Q: The target is a type II toxin-antitoxin system RelE/ParE family toxin from Mycobacteriales.

Target sequence: MPAELRKIVHRKLTYLEAATSLDALRVPPSNHLERLKGDLEGFYSIRVNSKYRIIFRWTDEGADNVDVVDYH

Starting nanobody, numbered sequentially: QVQLVESGGGSVQAGGSLRLSCAASGTTSRIKSFGWFRQAPGKEREGVAALIVKTGITYYADSVKGRFTVSLDNAKNTVYLQMNSLKPEDTALYYCAASLILRLDGLRASKYDYWGQGTQVTVSA

Co-folded model of the target and the binder:
């Protein structure tokens, strides 16, 4: 993973870990918090850049099943 | 099923260095994260360092930042903890842990399913 992408991903994961609610992730708006459908039903995403997003499930204990995936 | 075996523990004087190893075996391709934990006598187990396999992103407890480095050799399925500038308060039994699901707050022990038996690190003044 390129060093610049890793820095962005690290920042977003830190933010995701600190979030106390799903709604908190709507700030900043650039996160583009989105509920996913189809094959990823039950997942949400926040944007990393034009190519990548972080996907996760949201539980009582916070984000779970976290992954970094491209927009496809 | 994953098995983890730690090694590299020992005795060292304050200011010294040690490198711990954790060899993973079994269904290692499914591992999403590794963590290093430690437990001193009379204290609760605490997270020391964590690594996310896919991204290479690492996390450290404040007490070890700048002194400890976690790294992964994918070819050997081995995670390392390089411990520099050791202090007597680093004396503990050190554990390696792994999870097949990436969960955040990787310095919390409840986020890991597989554990090694531990390796002792003793730092004398």

A: Every structure and binding effect here is a computational prediction, not a measurement.

Q: The starting nanobody is the first template. What do tyrosine in place of Leu102 and isoleucine in place of Leu104, both in CDR3, do to the interaction?

A: They are predicted to loosen it greatly. In the template, Leu102 pairs backbones with target Asn65 and Val66, and Leu104 rests against target Leu16, Glu17 and Val66. This design has no reliable placement, so the cause is unclear.

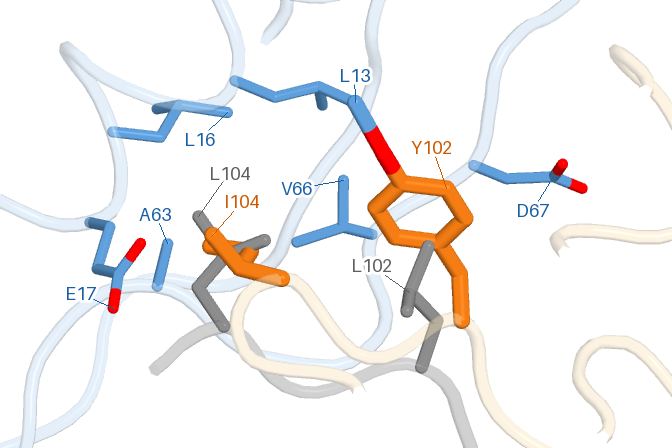
Tyr102 and Ile104 near target Leu16, Glu17 and Val66, with old side chains gray, new ones orange and target residues blue. Throughout, dashed lines are the polar contacts of just the one model drawn; the text goes by what most predictions agree on, which may be fewer bonds.

Q: Would leucine in place of both Ile52 and Ile57, in CDR2, bind weaker or stronger?

A: Far weaker, the prediction says. Ile57 lies against Arg6, Val9 and His10 of a target helix, while Ile52 only grazes target Leu13. Moving the side-chain branches may spoil the fit, but no dependable complex emerges to show how.

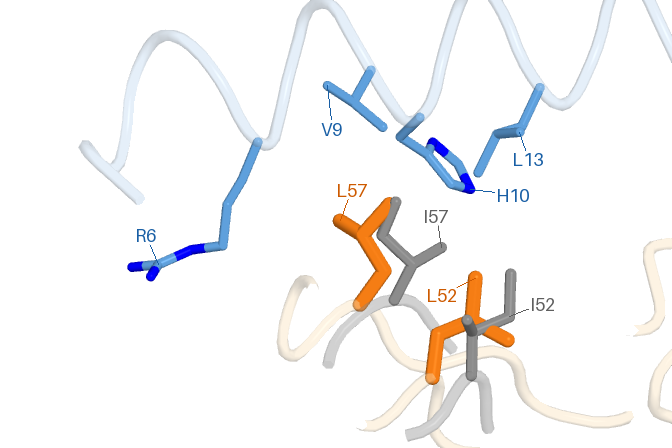
Leucine in place of Ile52 and Ile57, near target Arg6, Val9, His10 and Leu13.

Q: Do serine in place of Arg30 in CDR1 and arginine in place of Asp105 in CDR3 improve affinity?

A: No, predicted affinity is poorer. Neither residue at 30 holds a target contact. Arg105 removes the like-charge pairing of Asp105 with target Glu17 and adds a hydrogen bond to that glutamate's backbone. These contacts don't explain the decline.

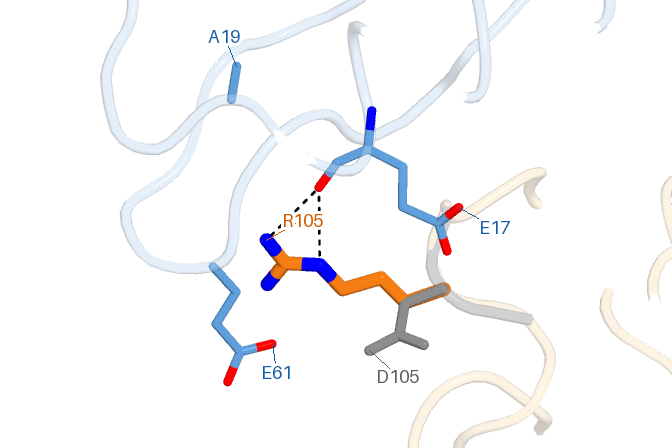
Arginine in place of Asp105, near target Glu17 and Glu61.

Q: How do glycine in place of Ile101 and asparagine in place of Leu104 affect the interaction?

A: It loosens sharply in the model, leaving the binding position uncertain. Glycine has no side chain to replace Ile101 against target Asn65, and polar asparagine probably suits target Leu16 and Val66 poorly.

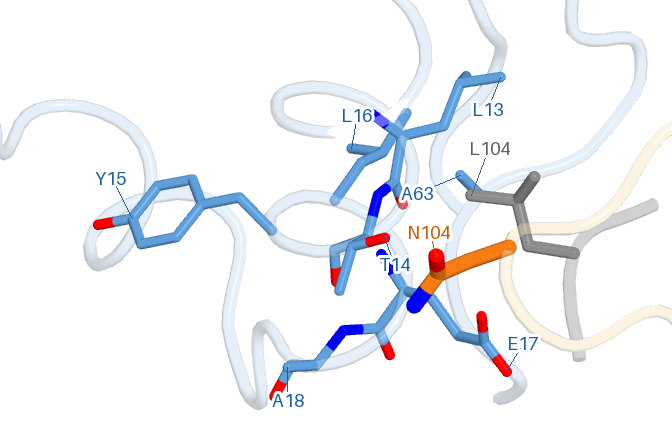
Asparagine in place of Leu104, laid onto the template's pose near target Leu13, Leu16 and Glu17.

Q: Is binding weaker or stronger with tryptophan in place of Lys54 in CDR2 and methionine in place of Arg103 in CDR3?

A: It is expected to be much weaker, with no convincing pose. Lys54 forms a salt bridge with target Asp67, and Arg103 with target Asp64. Neutral replacements can form neither, a likely reason.

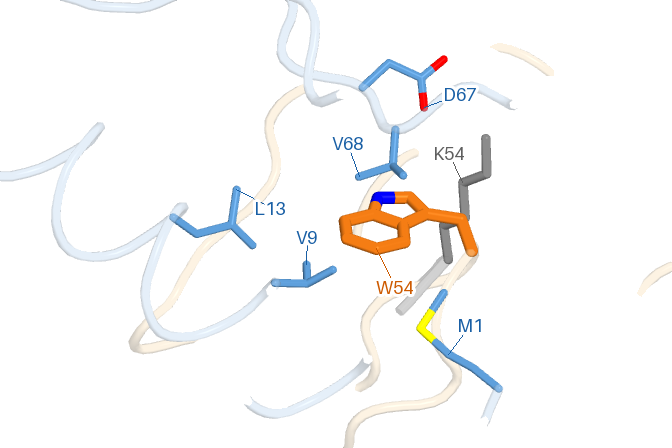
Tryptophan in place of Lys54, near target Asp67 and Val68.

Q: Is affinity better with isoleucine in place of Lys54 and asparagine in place of Ile101?

A: No, computed affinity is far poorer, and the complex is unresolved. Isoleucine cannot reproduce the lysine's salt bridge or its hydrogen bond to the backbone of target Val68. The polar residue at 101 may also contribute.

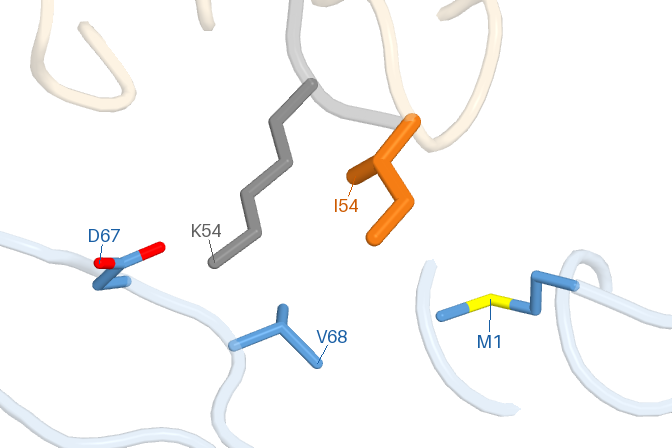
Isoleucine in place of Lys54, near target Met1, Asp67 and Val68.

Q: What do proline in place of Asp105 and alanine in place of Lys111, both in CDR3, do to the interaction?

A: They tighten it greatly in the prediction, and this design becomes the template. Pro105 lies against target Glu17 without the aspartate's repulsion, though a backbone hydrogen bond goes. Nanobody Leu104 leaves Glu17 and pairs backbones with target Ala63, while nanobody Tyr59 gains a hydrogen bond to the backbone of target Thr14. Arginine also removed the negative charge, so proline's rigidity may matter. Position 111 has no lasting contact, but its share cannot be separated.

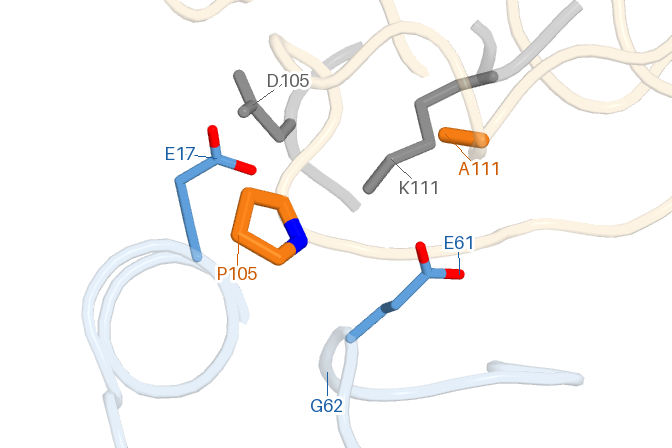
Pro105 and Ala111, with target Glu17, Glu61 and Gly62.

Q: Would phenylalanine in place of Tyr59 in CDR2, with isoleucine in place of Pro105, bind weaker or stronger?

A: Weaker, as modelled. Phe59 still touches the target helix but loses the tyrosine's hydrogen bonds to the backbone of Leu13 and Thr14. Ile105 leaves target Glu17 for Glu61 and Gly62, suggesting that the loop shifts without proline.

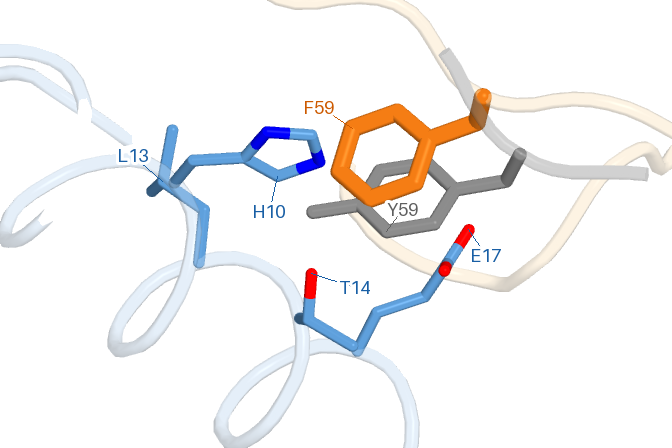
Phenylalanine in place of Tyr59, near target Leu13, Thr14 and Glu17.

Q: Do histidine in place of Gly106 and tryptophan in place of Arg108, both in CDR3, raise affinity?

A: No, predicted affinity falls steeply. The backbone hydrogen bond from Gly106 to target Glu17 gives way to a glancing touch. Trp108 loses the arginine's hold on target Glu61, and nanobody Tyr59 lets go of target Thr14. The loop may not accommodate these rings.

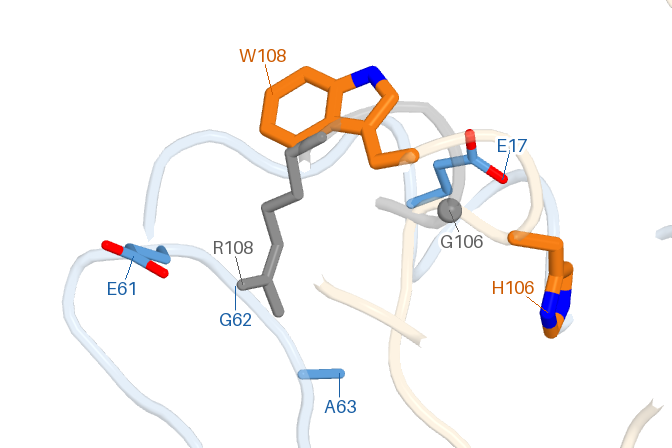
His106 and Trp108, near target Glu17, Glu61 and Gly62.

Q: What happens to the interaction with leucine in place of Tyr59 and tyrosine in place of Gly106?

A: It is computed to loosen greatly. Tyr106 keeps the backbone bond to target Glu17 and reaches target Leu13, but Leu59 only brushes the helix. Losing the ring's packing and hydrogen bonds may outweigh the added contact.

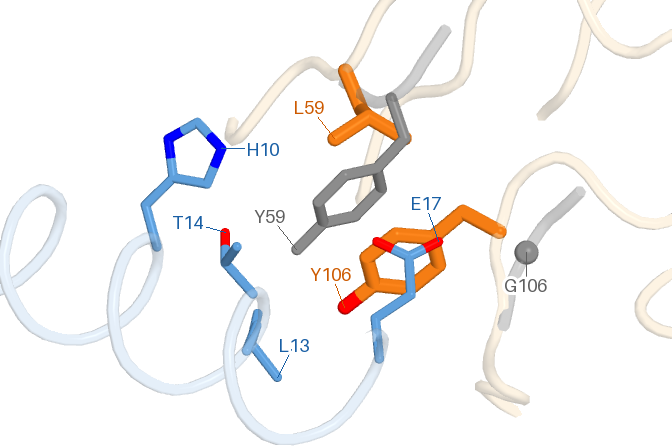
Leu59 and Tyr106, near target His10, Leu13, Thr14 and Glu17.

Q: Is binding weaker or stronger with arginine in place of Lys54 and valine in place of Thr55, both in CDR2?

A: Stronger, by prediction, so both edits enter the template. Arg54 keeps the bonds to target Asp67 and Val68. Val55, like threonine, touches target Met1 and bonds through its backbone to target Arg6. Nanobody Tyr59 adds a hydrogen bond to target Thr14. Contacts change little, though nonpolar valine may suit the methionine better.

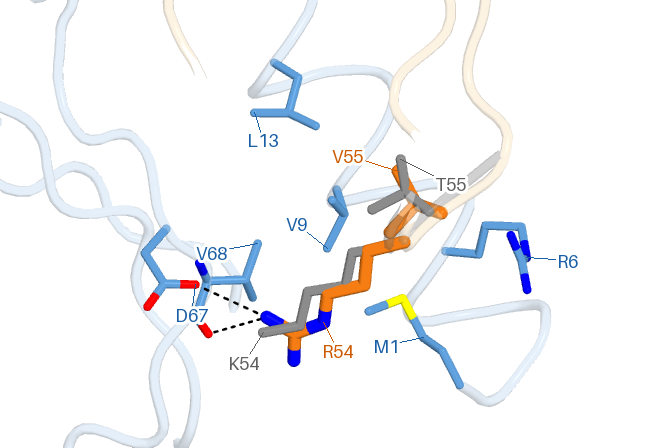
Arg54 and Val55, near target Met1, Arg6, Asp67 and Val68.

Q: Do leucine in place of Ile57 and phenylalanine in place of Tyr59 give better affinity?

A: Yes, predicted affinity is better, and this is the new template. Position 57 moves from target Val9 and His10 to His10 and Leu13, while nanobody Val55 gains packing and a backbone hydrogen bond with His10. Phe59 gives up the tyrosine's hydrogen bonds but stays against target Thr14 and Glu17. Both edits appeared in weaker designs earlier, so their value probably depends on the residues around them.

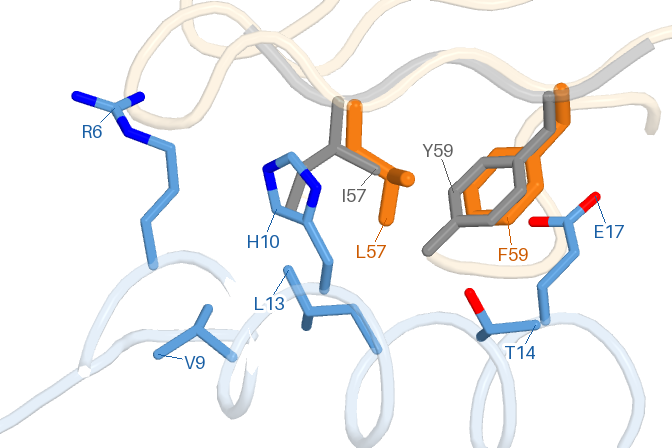
Leu57 and Phe59, near target His10, Leu13, Thr14 and Glu17.

Q: How do tyrosine in place of Phe59 and phenylalanine in place of Leu102 affect the interaction?

A: The model loosens it considerably. Phe102 keeps the backbone pairing and adds contact with target Leu13, and nanobody Arg108 gains a salt bridge with target Glu61. However, position 59 loses target Thr14, and nanobody Arg54 loses its bond to target Val68. The larger ring at 102 may displace its neighbours.

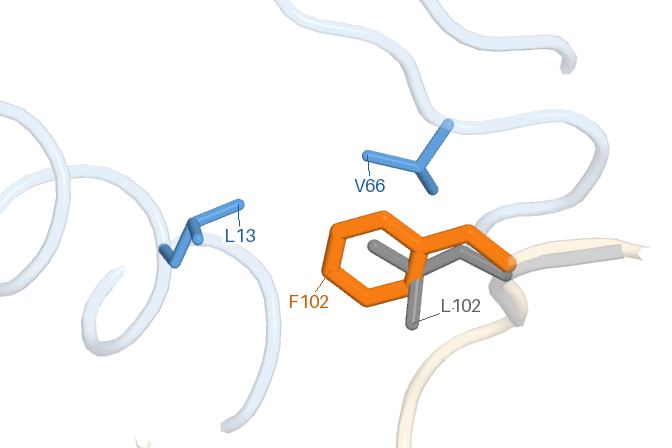
Phenylalanine in place of Leu102, near target Leu13 and Val66.

Q: Would phenylalanine in place of Gly56 in CDR2, with proline in place of Arg103, bind weaker or stronger?

A: Far weaker is the expectation, and no trustworthy pose results. Proline removes the salt bridge with target Asp64 and may distort the neighbouring backbone pairing. Gly56 just skims target Arg6 and His10, where a ring may not fit.

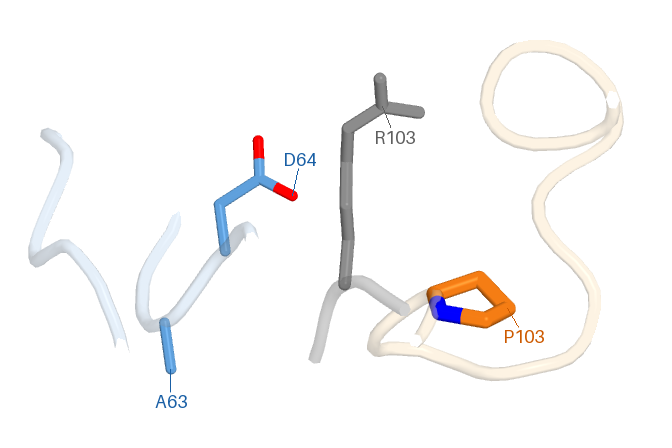
Proline in place of Arg103, near target Ala63 and Asp64.

Q: Does affinity improve with asparagine in place of Leu102 and lysine in place of Leu107 in CDR3?

A: No, modelled affinity is much poorer, and the placement is uncertain. Leu107 hardly meets target Glu17, whereas Leu102 sits against target Val66. Putting a polar amide on that nonpolar surface is a plausible cause.

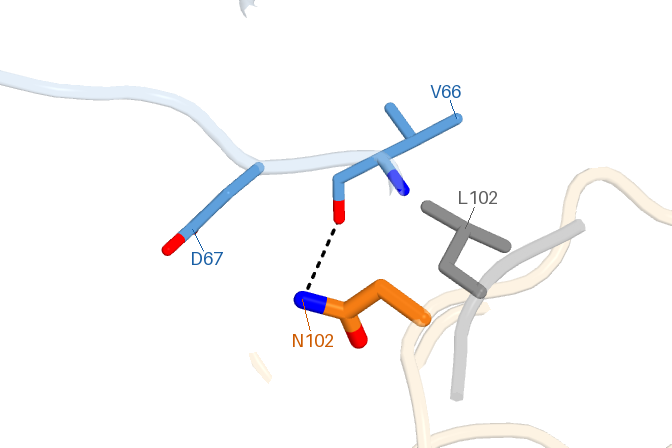
Asparagine in place of Leu102, near target Val66 and Asp67.

Q: What do lysine in place of Val55 and histidine in place of Phe59 do to the interaction?

A: They are predicted to loosen it sharply. Lys55 touches target Met1 and Val68 but loses the backbone bonds to target Arg6 and His10, perhaps repelled by the arginine. His59 loses target Thr14, and nanobody Arg54 no longer bonds to Val68.

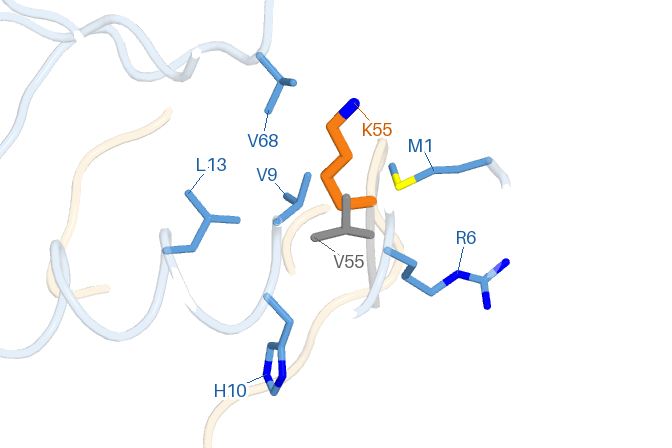
Lysine in place of Val55, near target Met1, Arg6, His10 and Val68.

Q: Is binding weaker or stronger with tyrosine in place of Leu57 and valine in place of Leu104?

A: Weaker, the computation suggests. Tyr57 keeps the leucine's contacts and adds hydrogen bonds to target Thr14, but nanobody Phe59 loses that residue. The shorter Val104 retains target Leu16 and Ala63 while trading Leu13 for Glu17 and Val66. The new bonds may not repay the altered packing.

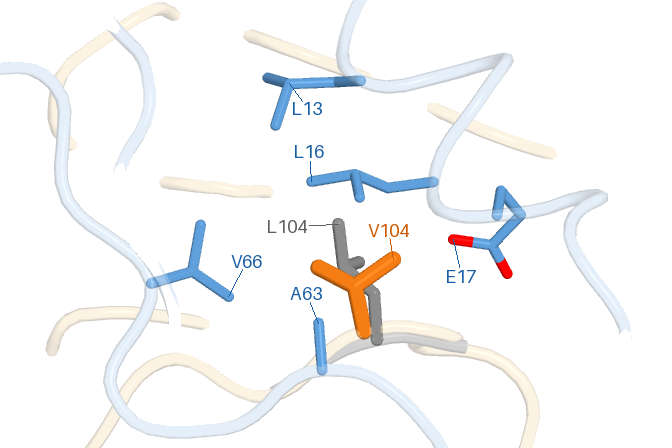
Valine in place of Leu104, near target Leu13, Leu16, Glu17 and Val66.

Q: Which design is best overall?

A: The current template, carrying Arg54, Val55, Leu57, Phe59, Pro105 and Ala111. It is predicted to bind far better than the starting nanobody, with a confidently modelled interface.

Final sequence: QVQLVESGGGSVQAGGSLRLSCAASGTTSRIKSFGWFRQAPGKEREGVAALIVRVGLTFYADSVKGRFTVSLDNAKNTVYLQMNSLKPEDTALYYCAASLILRLPGLRASAYDYWGQGTQVTVSA

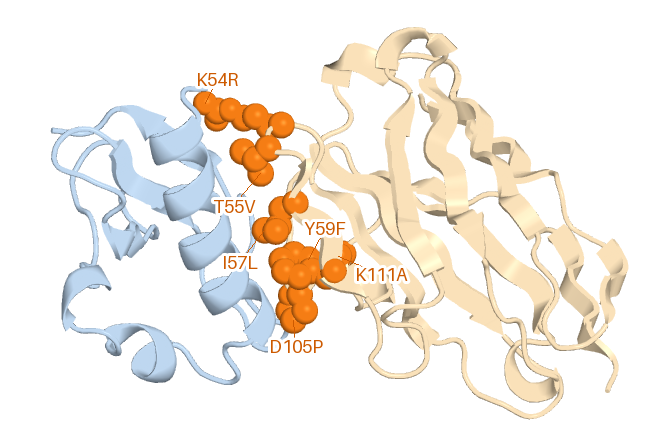
The final complex, with the target pale blue, the nanobody pale orange and changed side chains as orange spheres.

Q: What does this target want from a binder?

A: The predictions favor positive side chains at nanobody positions 54 and 103, facing target Asp67 and Asp64. Along the target helix, they favor compact, nonpolar Val55 and Leu57 around His10, and phenylalanine or tyrosine at 59, depending on its neighbours.

In CDR3, they favor Ile101 against target Asn65, and leucines at 102 and 104, which cover nonpolar target residues while pairing backbones with Asn65, Val66 and Ala63. Beside target Glu17, they favor Pro105 and Gly106.

Edits came in pairs, so individual lessons are inferences. With that caveat, the predictions argue against removing the salt bridges, putting charge at 55 or 105, making 101, 102 or 104 polar, and adding rings at 56, 102 or 106.